The target is the RNA-binding protein KhpA.

Target sequence: MGELVEIIAKALVDNPDEVEVNEIEGTQSVIIELKVAEEDMGKIIGKQGRIAKAIRTVVKAAAIKENKRVVVEIIQ

Starting nanobody, numbered sequentially along the chain: QVQLVESGGGSVQAGGSLRLSCAASGYTSSIRQMGWFRQAPGKEREGVAALRTSTGATYYADSVKGRFTVSLDNAKNTVYLQMNSLKPEDTALYYCAAINIYGSVRLDPKRYYYWGQGTQVTVSA

Predicted starting complex, target first:
């Protein structure tokens, strides 16, 4: 799941080399922390949060395949 | 936790070869990048070679390109550094390092969380 988030984020930002994804895996849950360059935060969130929502939707769909709950946090 | 143990260091004449090994143990499934760094006396630690564990993609410092090869044995959780055509300026304490974060492969030591204790490589003229 973290590698999926990395690929998506790198495709959306102007500074792909600043993209970092930490995947914290538990037994029934996964926390994915996405970090991007400050100037790219708007590209990851999108107008009215629409991009962030789309990312979370895709990741949640992937998590169903693995029978896990997932949370995606966009951090600074 | 991840533990890293280097081996394979030693003394060799210029033009010779050495192969360093770094065995990873503990929570190794979380490792996303592994690499080799070195520090000569009086100098800052610098990146030598690194790879992305998921794809095997490799990166090299310009000073070692064509002479050094980094590789990974996933079954043994061991990364290797094959060092050929060694020069006296390659003399340093060589460190294995790892990071558990996805991202572009980098040779910046500040990006790496887990470190071995180092193995000495000495290349005489």
């Amino acid at each position: 799941m973290g590698e999926l988030v990395e690929i998506i984020a790198k495709a959306l930002v102007d500074n792909p080399d600043e993209v970092e994804v930490n995947e914290i895996e538990g037994t029934q849950s996964v926390i994915i922390e996405l970090k991007v360059a400050e100037e790219d935060m708007g590209k990851i969130i999108g107008k009215q949060g629409r991009i962030a929502k789309a990312i979370r939707t895709v990741v949640k769909a992937a998590a169903i395949k693995e029978n896990k709950r997932v949370v995606v946090e966009i951090i600074q | 936790q991840v533990q890293l143990v280097e081996s394979g260091g030693g003394s060799v004449q210029a033009g010779g070869s050495l192969r360093l090994s770094c065995a990873a143990s503990g929570y190794t499934s979380s490792i996303r990048q592994m690499g080799w760094f070195r520090q000569a006396p009086g100098k800052e630690r610098e990146g030598v070679a690194a790879l992305r564990t998921s794809t095997g993609a490799t990166y090299y410092a310009d000073s070692v390109k064509g002479r050094f090869t980094v590789s990974l044995d996933n079954a043994k959780n061991t990364v290797y550094l094959q060092m050929n055509s060694l020069k006296p300026e390659d003399t340093a304490l060589y460190y294995c390092a790892a990071i558990n974060i996805y991202g572009s492969v980098r040779l910046d030591p500040k990006r790496y969380y887990y470190w071995g204790q180092g193995t000495q490589v000495t290349v005489s003229a």

All structures and binding effects described here, however plausible, are computed rather than measured.

## R52A

What happens when R52A trims an arginine in the nanobody's CDR2? Predicted affinity is far lower. R52 forms salt bridges with target E3 and E6, and with alanine there, no reliable binding mode emerges. Pairing with these helix glutamates seems to outweigh any repulsion from nearby target K10. The starting nanobody remains the working design.

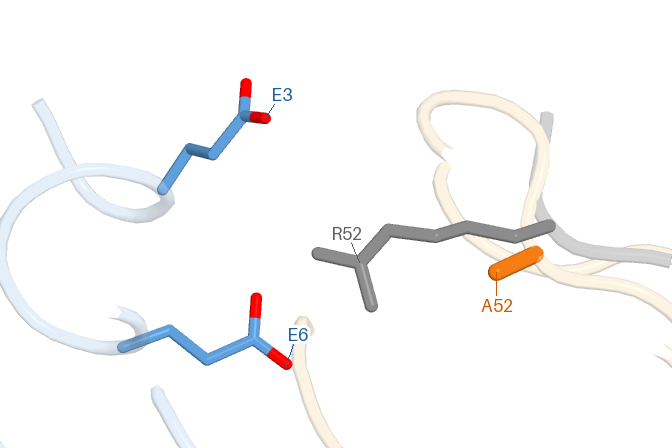
R52A beside target E3 and E6, with the old side chain gray, the new one orange and target residues blue. These views use one predicted model apiece and draw its polar contacts as dashes; the text follows the consensus of the predictions, so the two can differ.

## N100P, D108R, Y112F and Y113Q

How does CDR3 take N100P, D108R, Y112F and Y113Q together? The variant scores below the working design and is dropped. Binder position 100 grazes target N22 before and after, R108 just reaches target E18, and binder positions 112 and 113 make no lasting contact. These small differences do not explain the loss.

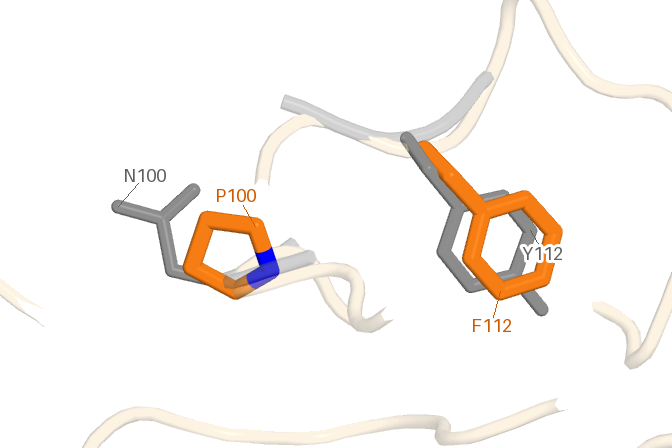
N100P and Y112F, with no target residue near enough to draw.

## S54D and Y102R

What comes of adding charges with S54D in CDR2 and Y102R in CDR3? The pair is strongly disfavored by the calculation. Binder S54 hydrogen-bonds to target E3, while Y102 lies against target G2, E3, E6 and V21 and makes a backbone-to-backbone hydrogen bond with V21. The variant cannot be placed with confidence. Aspartate may repel E3, and arginine may be a poor substitute for a flat ring, but neither edit is isolated.

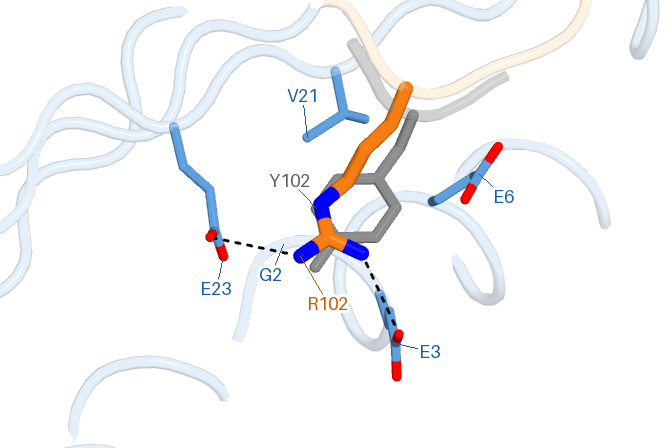
Y102R among target G2, E3, E6, V21 and E23.

## I101S

Can a small polar residue serve in CDR3, as in I101S? The edit is predicted to be very damaging. The isoleucine rests against E20 and N22 on a target strand, and with serine the complex becomes uncertain. Even polar side chains offer carbon atoms to pack against, and serine is probably too small to cover them.

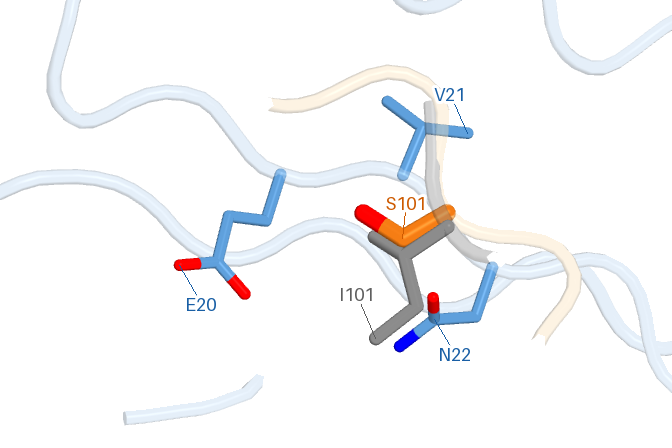
I101S next to target E20, V21 and N22.

## Y27D and S104Y

What about Y27D in CDR1 with S104Y in CDR3? This variant scores far below the working design and has no dependable fit. Binder Y27 only brushes target E25, whereas S104 hydrogen-bonds to target K10 and D17 and sits against D17. Crowding that polar site with a ring is a plausible cause, though Y27D may contribute.

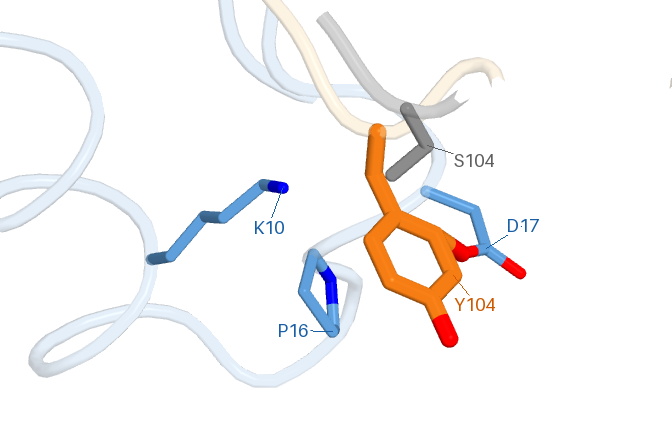
S104Y with target K10, P16 and D17.

## S104T

How does S104T fare at the same CDR3 position? Predicted affinity is higher, and the edit enters the working design. Threonine keeps serine's hydrogen bonds to target K10 and D17 and still leans on D17. The unchanged contacts leave the gain unexplained, although the added methyl group might steady the hydroxyl.

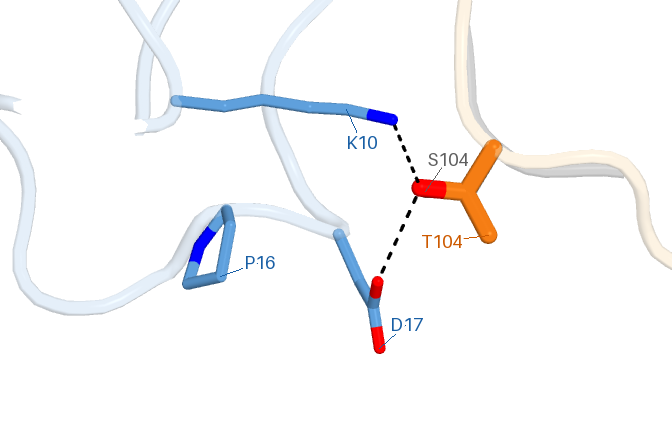
S104T with target K10, P16 and D17.

## G103A and Y112F

What do two small CDR3 edits, G103A and Y112F, bring? The pair is favored by the calculation, and both are carried forward. Binder A103 retains glycine's backbone hydrogen bond to target E6, while position 112 has no stable partner with either ring. Alanine could stiffen the loop and lower the cost of ordering it, but the contacts show no cause and neither edit can be credited alone.

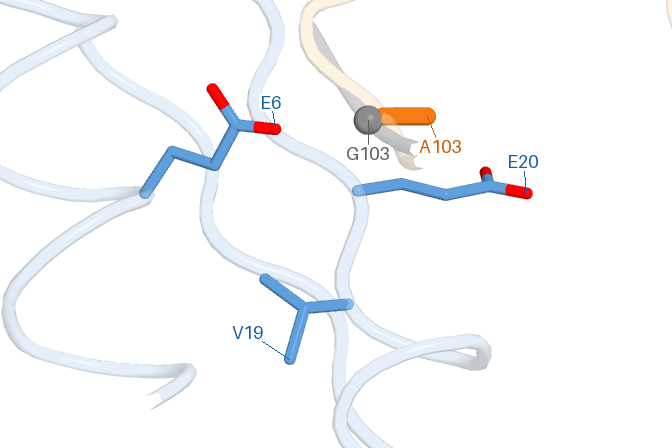
G103A near target E6, V19 and E20.

## T104D

Does CDR3 accept an acid through T104D? Predicted affinity is much lower, so T104 stays. The threonine hydrogen-bonds to target K10 and D17, but the aspartate variant finds no convincing placement. Aspartate could attract K10, yet it would probably repel D17. Together with the serine and tyrosine variants, this suggests a preference for a small, neutral hydroxyl side chain.

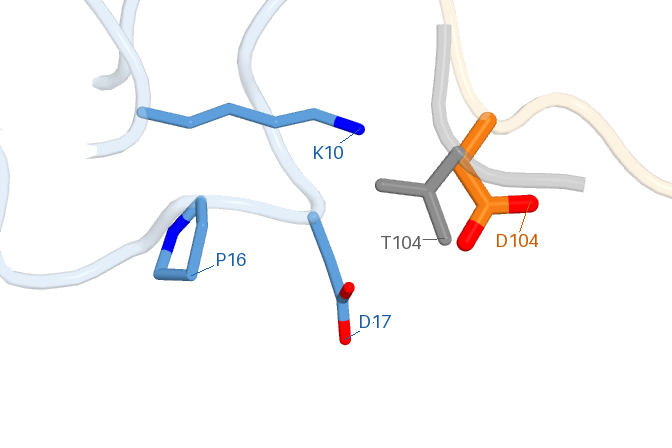
T104D beside target K10, P16 and D17.

## I101R and Y102K

What if I101R and Y102K add positive charge to CDR3? The combination is predicted to be highly damaging. It removes both the isoleucine lying on target E20 and N22 and the tyrosine spanning the target helix and V21, and no clear binding mode remains. Although this surface is acidic, opposite charge apparently cannot replace close packing.

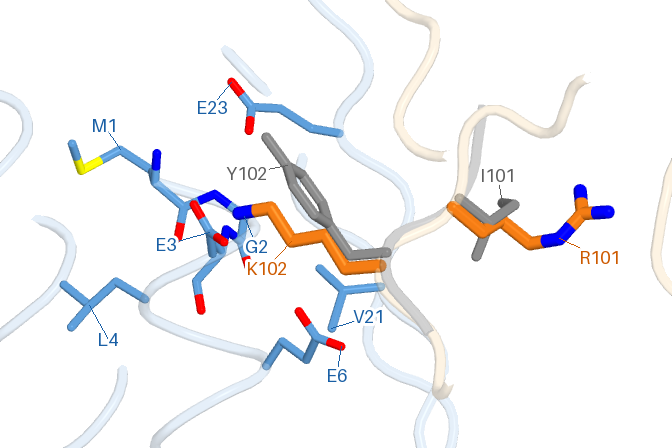
I101R and Y102K laid onto the earlier design's pose, near target residues including G2, E3, E6, V21 and E23.

## A57E, I99A, N100V and D108R

How does A57E in CDR2 combine with I99A, N100V and D108R in CDR3? The set is predicted to be advantageous and joins the working design. Binder D108 has no regular partner, but R108 forms a salt bridge with target E18. Binder positions 57 and 99 remain without steady contacts, and V100 skims target N22 just as asparagine does.

The neighbors shift too. Binder R111 gains packing against target E20 and a hydrogen bond to the backbone of target D17, while binder T104 and R106 lose their hydrogen bonds to D17. The new salt bridge is an appealing explanation, but D108R also appears in the disfavored N100P variant, where it hardly reaches E18, so its value may depend on context.

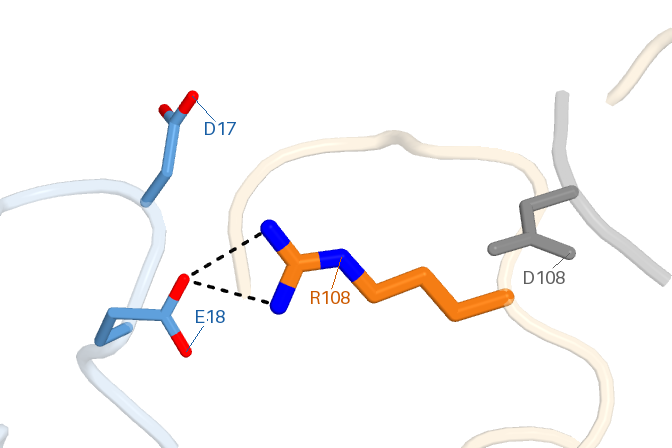
D108R with target D17 and E18.

## V100K, I101T, R108D and Y113Q

Where do V100K, I101T, R108D and Y113Q take CDR3? The variant scores below the working design and is set aside. Binder D108 loses the salt bridge to target E18. T101 keeps the packing against target E20 and N22 and adds a hydrogen bond to N22, and binder T104 regains its bond to target D17. Binder positions 100 and 113 stay peripheral. The lost charge pair may outweigh the added hydrogen bonds, though the edits cannot be separated.

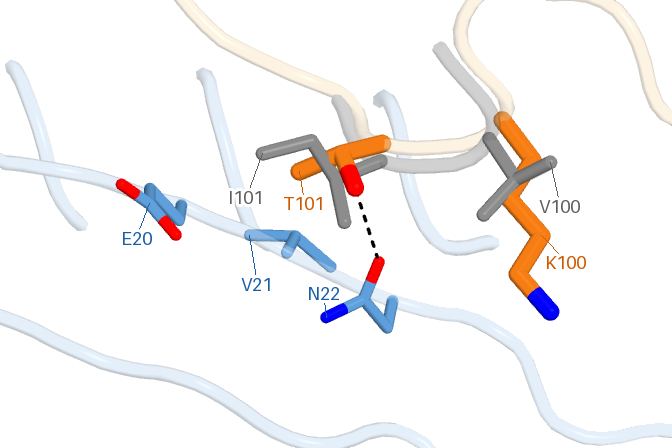
I101T and V100K beside target E20, V21 and N22.

## Y102K and A103Y

Can the CDR3 tyrosine move one place along, through Y102K and A103Y? The calculation heavily disfavors the move and gives no trustworthy complex. In the working design, Y102 covers target G2, E3, E6 and V21, while A103 lightly meets target E6, K10, V19 and E20. A ring at 103 probably cannot reproduce that packing and may not fit.

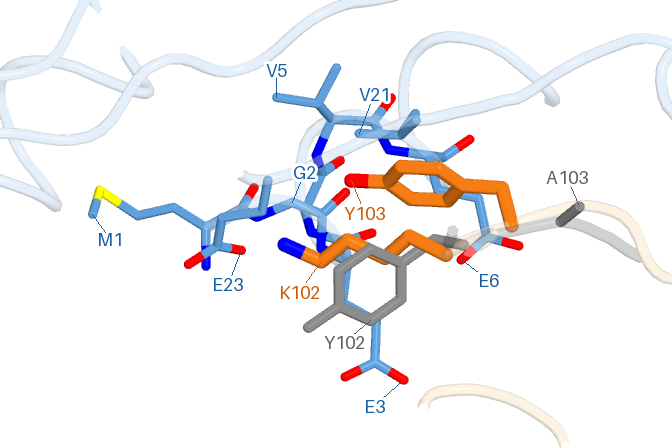
Y102K and A103Y overlaid on the earlier design's pose, with target residues including G2, E3, E6 and V21.

## I101L, Y102D, T104S and R106E

What follows from reworking CDR3 with I101L, Y102D, T104S and R106E? Predicted affinity falls sharply, and the binding geometry is unresolved. The edits alter the packing at binder positions 101 and 102, the residue bonded to target K10, and R106, which now forms a salt bridge with target D17. New acids facing an acidic surface are the likeliest problem, since serine at 104 is compatible with the starting complex.

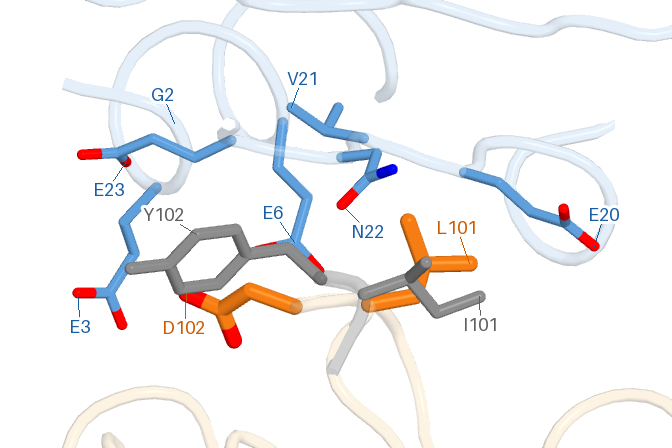
Y102D and I101L placed on the earlier design's pose, with target G2, E3, E6 and E20 through E23.

## R32Y and I101L

How does I101L do alongside R32Y in CDR1? The pair scores far below the working design, without a well-defined complex. Binder R32 makes only glancing contact with target E23, while I101 sits against target E20 and N22. Leucine branches differently and may fit the strand less well, but losing a positive charge near E23 could also matter.

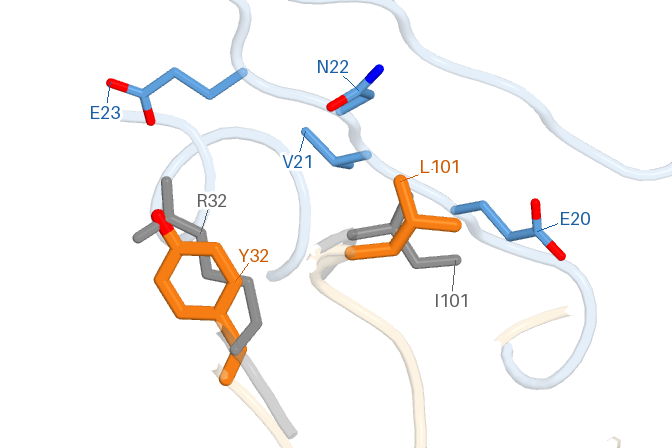
I101L and R32Y along target E20, V21, N22 and E23.

## A103W

What does a large ring do in CDR3 when A103W is the only edit? It is predicted to be severely damaging. Alanine sits just within reach of target E6, K10, V19 and E20, whereas the tryptophan variant has no assured position on the target. Since glycine and alanine both fit, the space between helix and strand is probably too tight for a ring.

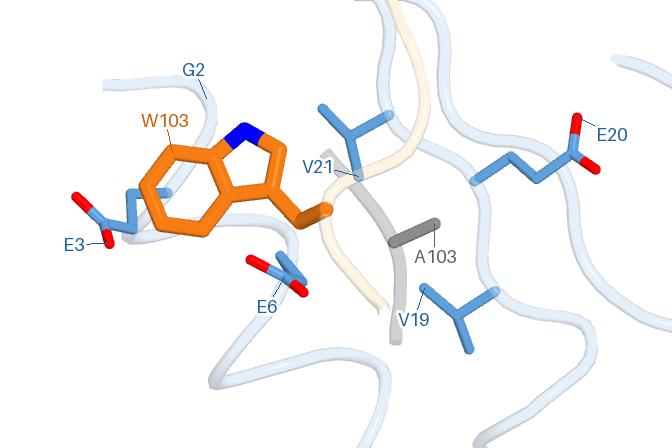
A103W superimposed on the earlier design's pose, with target G2, E3, E6, V19, E20 and V21.

## Y27H, I101L, R108Y and R111Y

What is the effect of Y27H in CDR1 with I101L, R108Y and R111Y in CDR3? The variant is strongly disfavored by the calculation, which cannot settle on a placement. Binder Y27 has no persistent contact to lose, but R108 pairs with target E18, and R111 pairs with target E20 and bonds to the D17 backbone. Tyrosine cannot form those salt bridges, and leucine may also disturb the packing on the target strand.

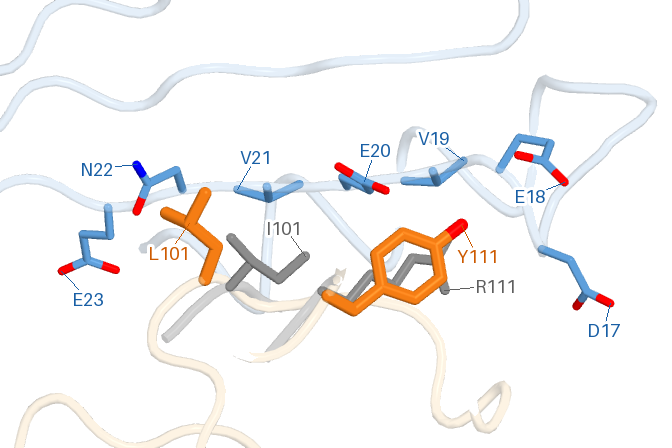
R111Y and I101L laid onto the earlier design's pose, beside target D17 through E23.

## What KhpA wants from a binder

The best design carries A57E, I99A, N100V, G103A, S104T, D108R and Y112F. It scores far above the starting nanobody, and its interface is predicted with confidence.

Final sequence: QVQLVESGGGSVQAGGSLRLSCAASGYTSSIRQMGWFRQAPGKEREGVAALRTSTGETYYADSVKGRFTVSLDNAKNTVYLQMNSLKPEDTALYYCAAAVIYATVRLRPKRFYYWGQGTQVTVSA

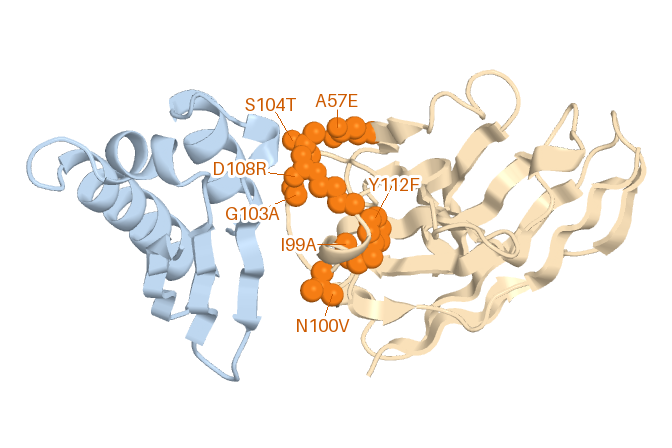
The whole final complex, with the target pale blue, the binder pale orange and side chains that differ from the start as orange spheres.

The predictions favor a closely fitted CDR3 surrounded by arginines. At the center, binder I101 supplies a branched hydrophobic side chain against target E20 and N22, and Y102 lays a ring against the target helix while its backbone pairs with target V21. Binder position 103 is best kept small, and 104 suits a compact hydroxyl, preferably threonine, facing target K10.

Around this core, binder R52 pairs with target E3 and E6, and S54 hydrogen-bonds to E3. Binder R106, R108 and R111 meet target D17, E18 and E20, respectively.

The clearest warnings come from single edits: avoid stripping R52, shrinking I101 to serine, or putting a large ring at 103 or an acid at 104. Combined edits also argue, less directly, against charging positions 101 and 102 or replacing the CDR3 arginines. Positive charge appears most useful where it reaches a target acid and leaves the central packing intact.